The target was an SH3b domain-containing protein from Paracoccus, with the sequence: MRLPVLTFGLSMLLAAPAMAAPDPALPTLFDVSGVAADDRLNIRERPAAKAPVIGMLAPDARGVEVVARQNGWALVNTAERAGWVNARYLKPRPGIWADGALPPTLSCAGTEPFWSLRQVGDQLVYETPSSSRAMRRQTVLGEAAAQRPVRTVVAADGKGRMTAVIQPAQCSDGMSDRIYGLTAVLLFEQGEQASRMMTGCCRIAP

The starting binder was a 113-residue nanobody: DVQLQASGGGSVQAGGSLRLSCVASQNITDFWYTGWYRQVPGSQRERVALIGGKKADYAGSVEGRFTISRDNAKNSIYLQMNNLKPEDSAVYYCRAFWFGSYWGQGTQVTVSS

The two are predicted to dock like this:
């Protein structure tokens, strides 16, 4: 006397084809991945496998800023010029564009006139050849409904307020053959003085 | 940490020339821009010249006499100073703009009449 064995049919679930993850919004940081330790990732003049090599990335390179993509190629900067890397060897770094924040390494500059903007703790430091102005960061805003690398930053000191709008666009510094992935518009408001506007480019790689 | 080492100062008669050098501890192409400042005792440091990639900017008092240049392979920034005047006497500092503002140690330039 033995109990009946219930045979459960094993249903083979057909795996749905893996959907490619959406490409991250640019610019953002990537790490080199899938390159042998004794090899390198070439940076090329054009987005093609036979294009002249103009630079390289180490197989363990981290924090590579990608400013544009085209047909499986990623645009990066090397030695003050732009070049192309096969994007299959790049893995996006998460958390670069956290809600309500700037990337910690983000800095901006312009050349007509010369200026720079950098982050020091909770301050934005605006510098020119003849001056330095530290302003406390008051507000960092992103877009209400989108997860794009667009930020509006408000900072102030005892003299007034700066509003910086940082957004994705290809940007030339007029100084090099680099192509940055961010523009900046800075508005300065200082009491009785006329408001002033500065423009420039930003980067997030160091 | 970024280190800048300036050198090439000295004494020269008016109308003479000197060349200042500044060596950086890292690739100078990583900076937004670099340059030279100078300071007379009792005054603030003043801009002499700035350079980024293809563009240079000069103070009006030195334009036509001074030339800033770079050698990226040597991580070096140069200031060629020609037709020196007694008012060019100062301590000269190199500077880099990056995530911070970094200064080299000064090098004394003395121009005698």
């Amino acid at each position: 006397m033995r109990l009946p064995v219930l045979t459960f049919g094993l249903s083979m679930l057909l795996a749905a084809p893996a959907m490619a993850a959406p490409d991250p919004a640019l610019p953002t940081l990537f790490d080199v991945s899938g390159v042998a330790a004794d090899d390198r990732l070439n940076i090329r003049e054009r987005p093609a496998a036979k294009a002249p090599v103009i630079g390289m990335l180490a197989p363990d390179a981290r924090g590579v800023e990608v400013v544009a993509r085209q047909n499986g190629w990623a645009l990066v900067n090397t030695a003050e010029r732009a070049g192309w890397v096969n994007a299959r060897y790049l893995k996006p770094r998460p958390g670069i564009w956290a809600d309500g924040a700037l990337p910690p390494t983000l800095s901006c500059a312009g050349t007509e006139p010369f200026w720079s903007l950098r982050q020091v703790g909770d301050q934005l430091v605006y510098e020119t050849p003849s001056s330095s102005r530290a302003m406390r960061r008051q507000t960092v805003l992103g877009e209400a409904a989108a997860q794009r690398p667009v930020r509006t930053v408000v900072a102030a000191d005892g003299k007034g307020r700066m509003t910086a709008v940082i957004q994705p666009a290809q940007c030339s510094d007029g100084m090099s053959d680099r192509i940055y992935g961010l523009t900046a518009v800075l508005l300065f408001e200082q009491g009785e003085q006329a408001s002033r506007m500065m423009t420039g480019c930003c980067r997030i790689a160091p | 940490d970024v280190q800048l080492q300036a050198s090439g100062g000295g004494s020269v008669q008016a109308g003479g020339s000197l060349r200042l050098s500044c060596v950086a501890s890292q690739n100078i192409t990583d900076f937004w821009y670099t340059g030279w400042y100078r300071q007379v005792p009792g005054s603030q440091r003043e801009r002499v010249a700035l350079i980024g990639g293809k563009k240079a900017d000069y103070a009006g008092s030195v334009e036509g006499r001074f030339t800033i240049s770079r050698d990226n392979a040597k991580n070096s920034i140069y200031l060629q100073m020609n037709n020196l005047k007694p008012e060019d006497s100062a301590v000269y500092y190199c500077r880099a703009f990056w995530f911070g503002s970094y200064w080299g140690q000064g090098t004394q330039v003395t121009v005698s009449s």

The site combined target strands, including S107 to G110, W115 to R118 and C201 to R203, with neighboring loops. It offered nonpolar surface at A109, F114, P129 and M175, alongside charged residues such as E80, E127 and R178. Residues are numbered sequentially along each chain, not by an antibody scheme. Every structure and binding outcome here was computed rather than measured.

The first variant made the substitution K55→S in CDR2, and it likely ranked above the starting design as a binder. The lysine had formed a salt bridge with target E112 and a hydrogen bond to the backbone of target T111, whereas serine made no lasting contact. The binder shifted: its F31 gained a backbone hydrogen bond to target R178, its D30 lost one to target R203, and its W32 traded target S107 and C108 for G110 and T111. The new placement may have been worth more than the lysine's contacts. This became the running best.

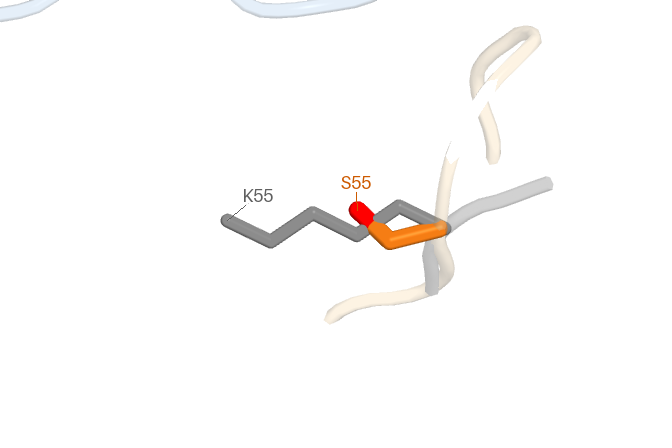
K55→S, with the old binder laid onto the new pose, the old side chain gray and the new one orange; target residues are blue in close-ups, though none is near enough here. Each close-up shows one of several predicted models, with close polar atoms joined by dashes; a bond that most other predictions lack is treated as absent in the text.

With T29→H in CDR1, predicted binding was far weaker than for the running best. Threonine had rested against target A79 and E80 while making a backbone hydrogen bond to target R178. The histidine variant had no reliable placement on the target, so its contacts could not explain the loss.

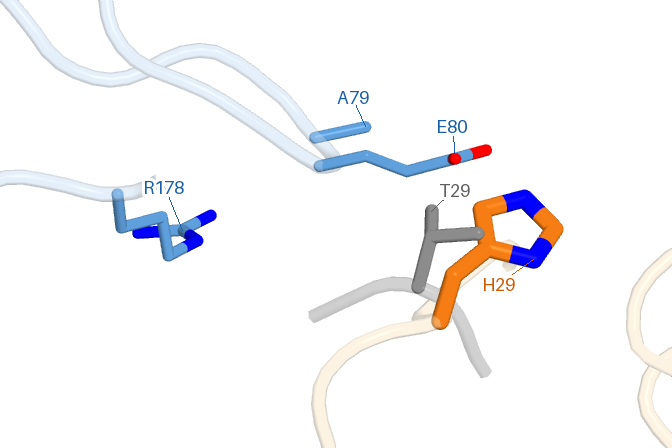
T29→H, with target A79, E80 and R178.

With T29→A and Y33→G in CDR1, plus S101→D in CDR3, the binder was expected to bind much less tightly. Again, no dependable pose emerged. Alanine shortened the side chain beside target A79 and E80, glycine removed a ring that had lain against target F114, and aspartate added negative charge at a position near target E127. Any of these could have contributed.

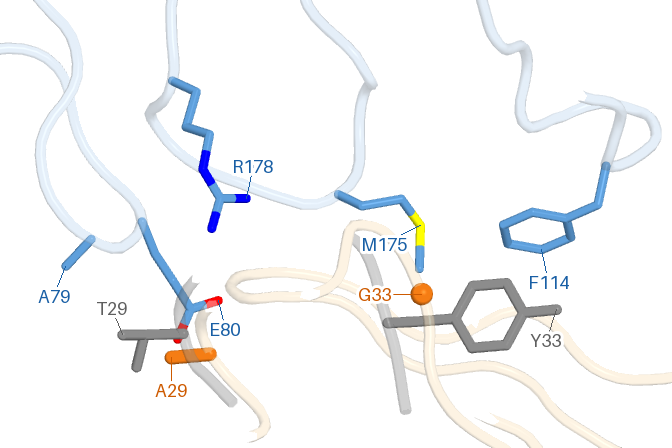
T29→A and Y33→G, with target A79, E80, F114, M175 and R178.

The variant combining R95→I, F97→Y and G100→V in CDR3 likely ranked far below the running best. Isoleucine lost the arginine's packing against target P129, and valine only grazed target R118. Tyrosine kept the phenylalanine's contact with target A109 but exchanged packing on target F114 and W115 for contact with S116, including hydrogen bonds there and to the W115 backbone. Binder K54 also left target M175. The new hydrogen bonds apparently did not cover the losses, though no single substitution could be blamed.

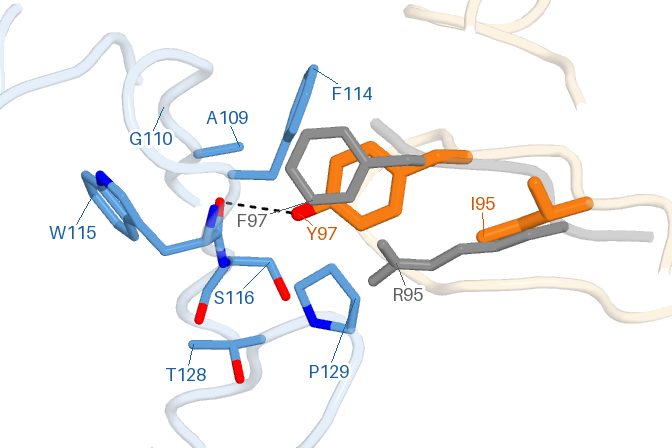
F97→Y and R95→I, with target residues including A109, F114, W115, S116 and P129.

With F31→I in CDR1, modelled binding was much weaker, and the binder could not be placed with confidence. The phenylalanine's contact had been a backbone hydrogen bond to target R178, which isoleucine could in principle also make. Perhaps the ring supported the loop's shape, or a side chain branched so near the backbone disturbed it.

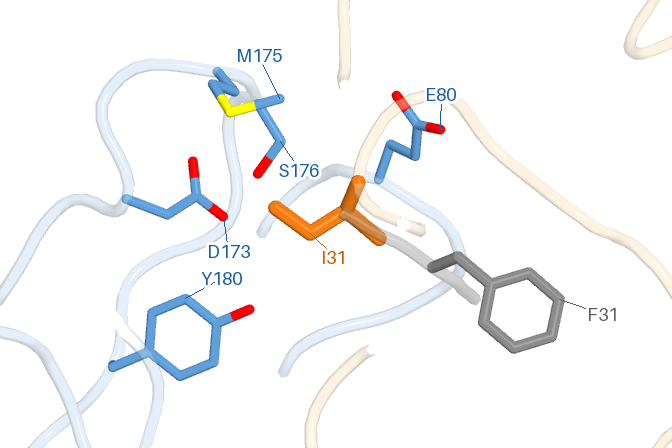
F31→I, with target E80, D173, M175, S176 and Y180.

With T29→W in CDR1 and F97→Q and S101→H in CDR3, the binder was expected to hold on far less tightly. Tryptophan preserved the threonine's contacts with target A79, E80 and R178, so a large residue could fit there. Histidine gained packing and a hydrogen bond with target E127. Glutamine, however, only skimmed the target surface around A109 and W115 where phenylalanine had packed, and binder K54 lost target M175. The missing ring at position 97 was a plausible cause, but this variant did not isolate it.

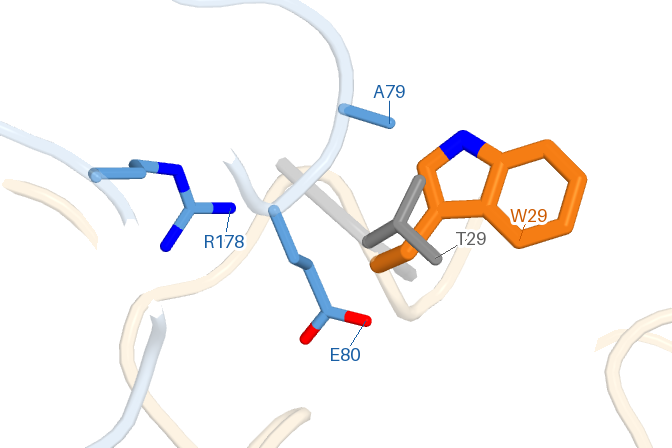
T29→W, with target A79, E80 and R178.

With W98→S in CDR3, the binder likely ranked above the running best, which still carried only K55→S. Tryptophan had leaned on target R203, while the small, polar serine lightly brushed target A109 and S116. Lost packing does not itself explain a gain, but the bulky ring may have hindered the seating of the rest of the loop. The substitution was carried forward.

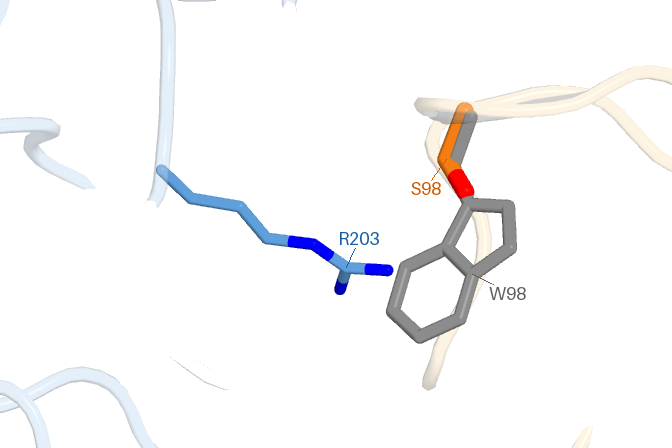
W98→S, with target R203.

With W32→F and Y33→F in CDR1 and G52→A in CDR2, predicted binding was stronger than for the running best. At binder position 32, the smaller ring kept target A109, T111 and D173, gave up G110, Y180 and C201, and picked up F114 and M175. Binder F33, lacking the tyrosine hydroxyl, stayed on target F114 and exchanged M175 for P129. The new methyl group of binder A52 also met target F114.

The pose shifted as well. Salt bridges formed from binder D30 to target R178 and from binder R95 to target E127, and binder Y37 hydrogen-bonded to the backbone of target P129. Binder T29 and F31 lost their backbone hydrogen bonds to target R178, and binder L50 left target F114. Gathering nonpolar side chains around that target ring may have helped, although the credit belonged to the three substitutions together. All three joined the running best.

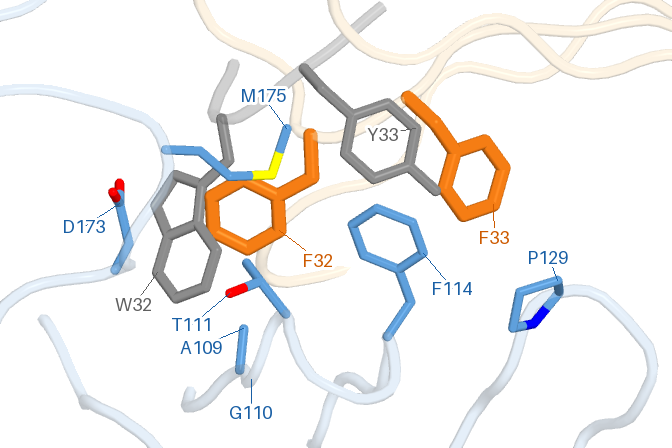
W32→F and Y33→F, with target residues including A109, T111, F114, P129, D173 and M175.

With F97→N in CDR3, the binder was expected to bind far less tightly. Phenylalanine had been nestled among target F114, W115, S116, E127 and T128, while asparagine hardly reached S116 and E127. This lone substitution suggested that the spot needed a broad nonpolar ring, consistent with the earlier variants carrying glutamine or the more polar tyrosine.

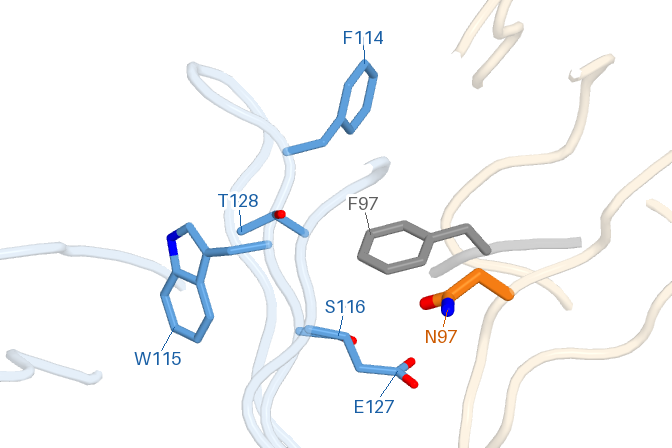
F97→N, with target F114, W115, S116, E127 and T128.

The G100→D variant, also in CDR3, likely ranked below the running best. Glycine had made only glancing contact with target S116, R118 and E127. Aspartate gained a salt bridge with target R203, but neighboring binder S101 lost its hydrogen bond to target E127. The new charge pair may not have repaid that loss or the reduced backbone freedom.

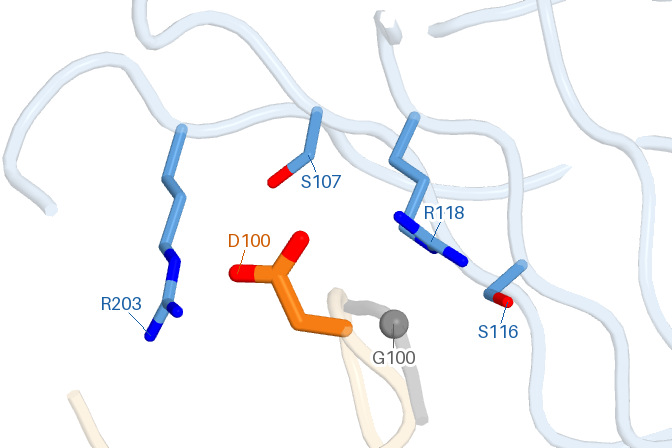
G100→D, with target S107, S116, R118 and R203.

With G100→R instead, computed binding was about the same as for the running best. Arginine lay against target R118, adding packing but bringing like charges together, and binder F97 lost contact with target T128. These effects may have roughly cancelled. Glycine was evidently not essential, but it stayed.

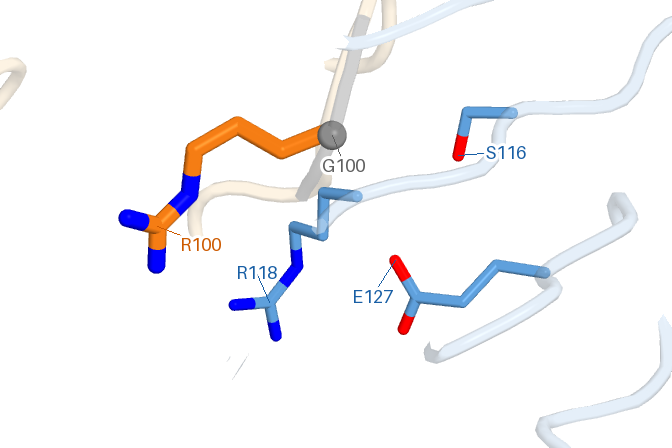
G100→R, with target S116, R118 and E127.

With D30→N in CDR1, the binder was expected to bind about as tightly as before. The neutral amide gave up the aspartate's salt bridge with target R178 and only grazed that residue and target A79. The bridge seemed to add little, as can happen when water competes for both charges. The running best kept its aspartate.

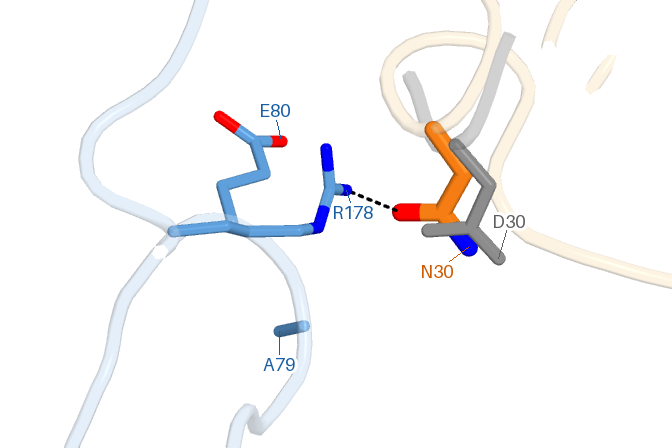
D30→N, with target A79, E80 and R178.

With S101→A in CDR3, the binder likely fell below the running best. Removing the hydroxyl removed the hydrogen bond to target E127, leaving faint contact with target S116, R118 and E127. The same bond had vanished with G100→D, which supported the inference that it was useful.

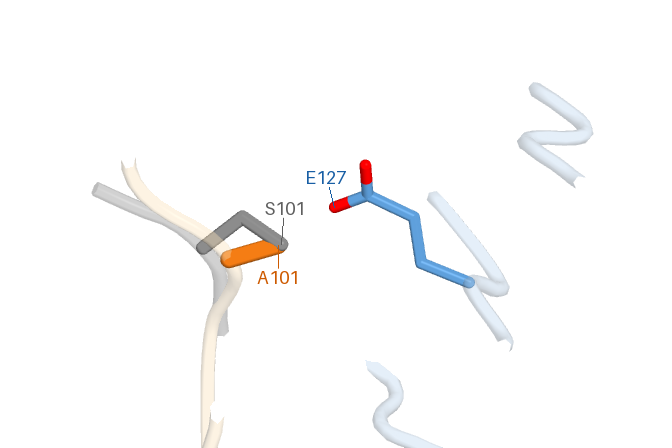
S101→A, with target E127.

With S55→K restoring the original CDR2 residue, predicted binding was far weaker than for the running best. Neither side chain held a steady contact with the target, so lysine did not recover its old salt bridge to target E112. Binder S101 again lost its hydrogen bond to target E127. That suggested an indirect effect, but the contacts did not account for the size of the drop.

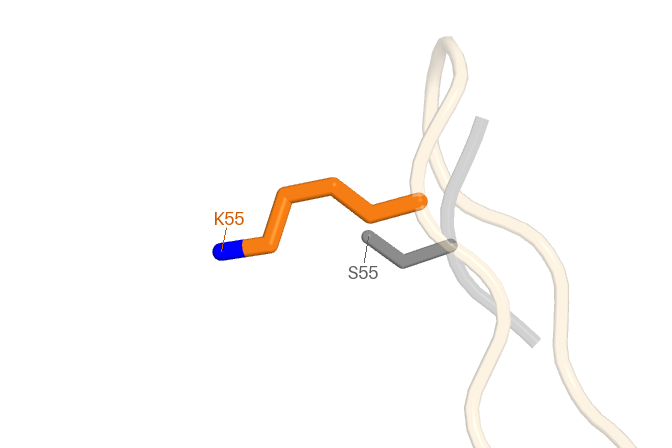
S55→K, with no target residue near enough to be drawn.

With F99→E in CDR3, the binder was expected to bind much less tightly. Phenylalanine had covered target S107, C108, A109, Y180, C202 and R203. Glutamate instead lay against target T105 and P206, with the binder in a different pose. A charged group is costly to bury, and it probably could not replace the ring on that patch, even with target R203 nearby.

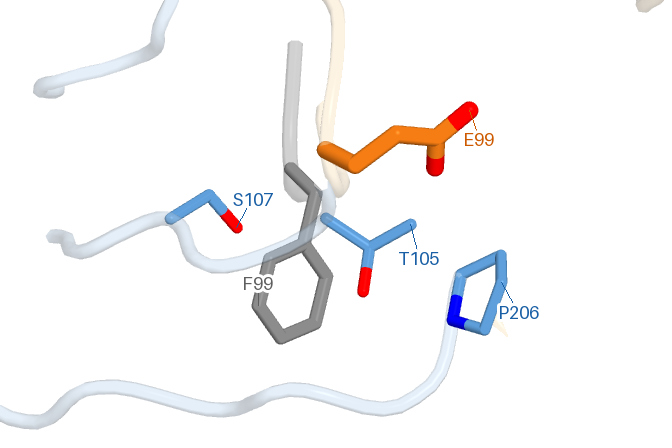
F99→E, with the old binder laid onto the new pose and target T105, S107 and P206 drawn.

The best design overall carried W32→F, Y33→F, G52→A, K55→S and W98→S. It was predicted to be a far better binder than the start, with a confidently modelled interface. Its sequence was: DVQLQASGGGSVQAGGSLRLSCVASQNITDFFFTGWYRQVPGSQRERVALIAGKSADYAGSVEGRFTISRDNAKNSIYLQMNNLKPEDSAVYYCRAFSFGSYWGQGTQVTVSS

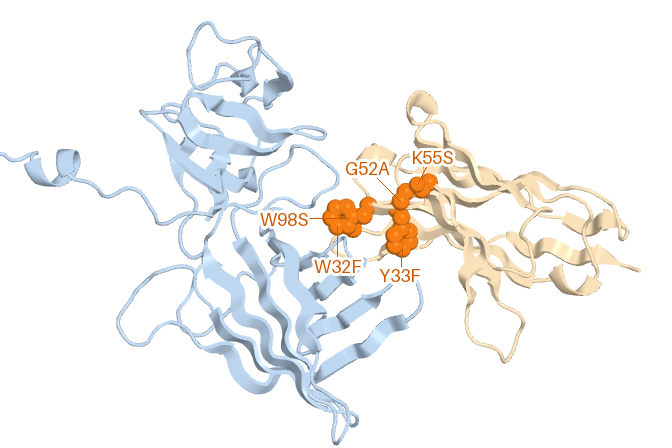
The final complex, with the target pale blue, the binder pale orange and the side chains that differ from the start as orange spheres.

Against this target, the predictions favored an aromatic core. The clearest cases were binder F97, on the target surface around F114 to S116, and binder F99, on the patch around target A109, Y180 and C202. Binder F32, F33 and A52 were favored as a nonpolar group around target F114. Among polar contacts, the hydroxyl of binder S101 facing target E127 had the most direct support. Binder R95 also paired with target E127, binder Y37 bonded to the backbone of target P129, and binder T29 bonded to target E80, though these bonds were not tested separately.

The predictions preferred serine to lysine at binder position 55 and to tryptophan at 98, and they tolerated asparagine at 30 and arginine at 100. They argued against histidine at 29, isoleucine at 31, aspartate at 100 despite its added salt bridge, and polar or charged replacements for the binder's rings at 97 and 99.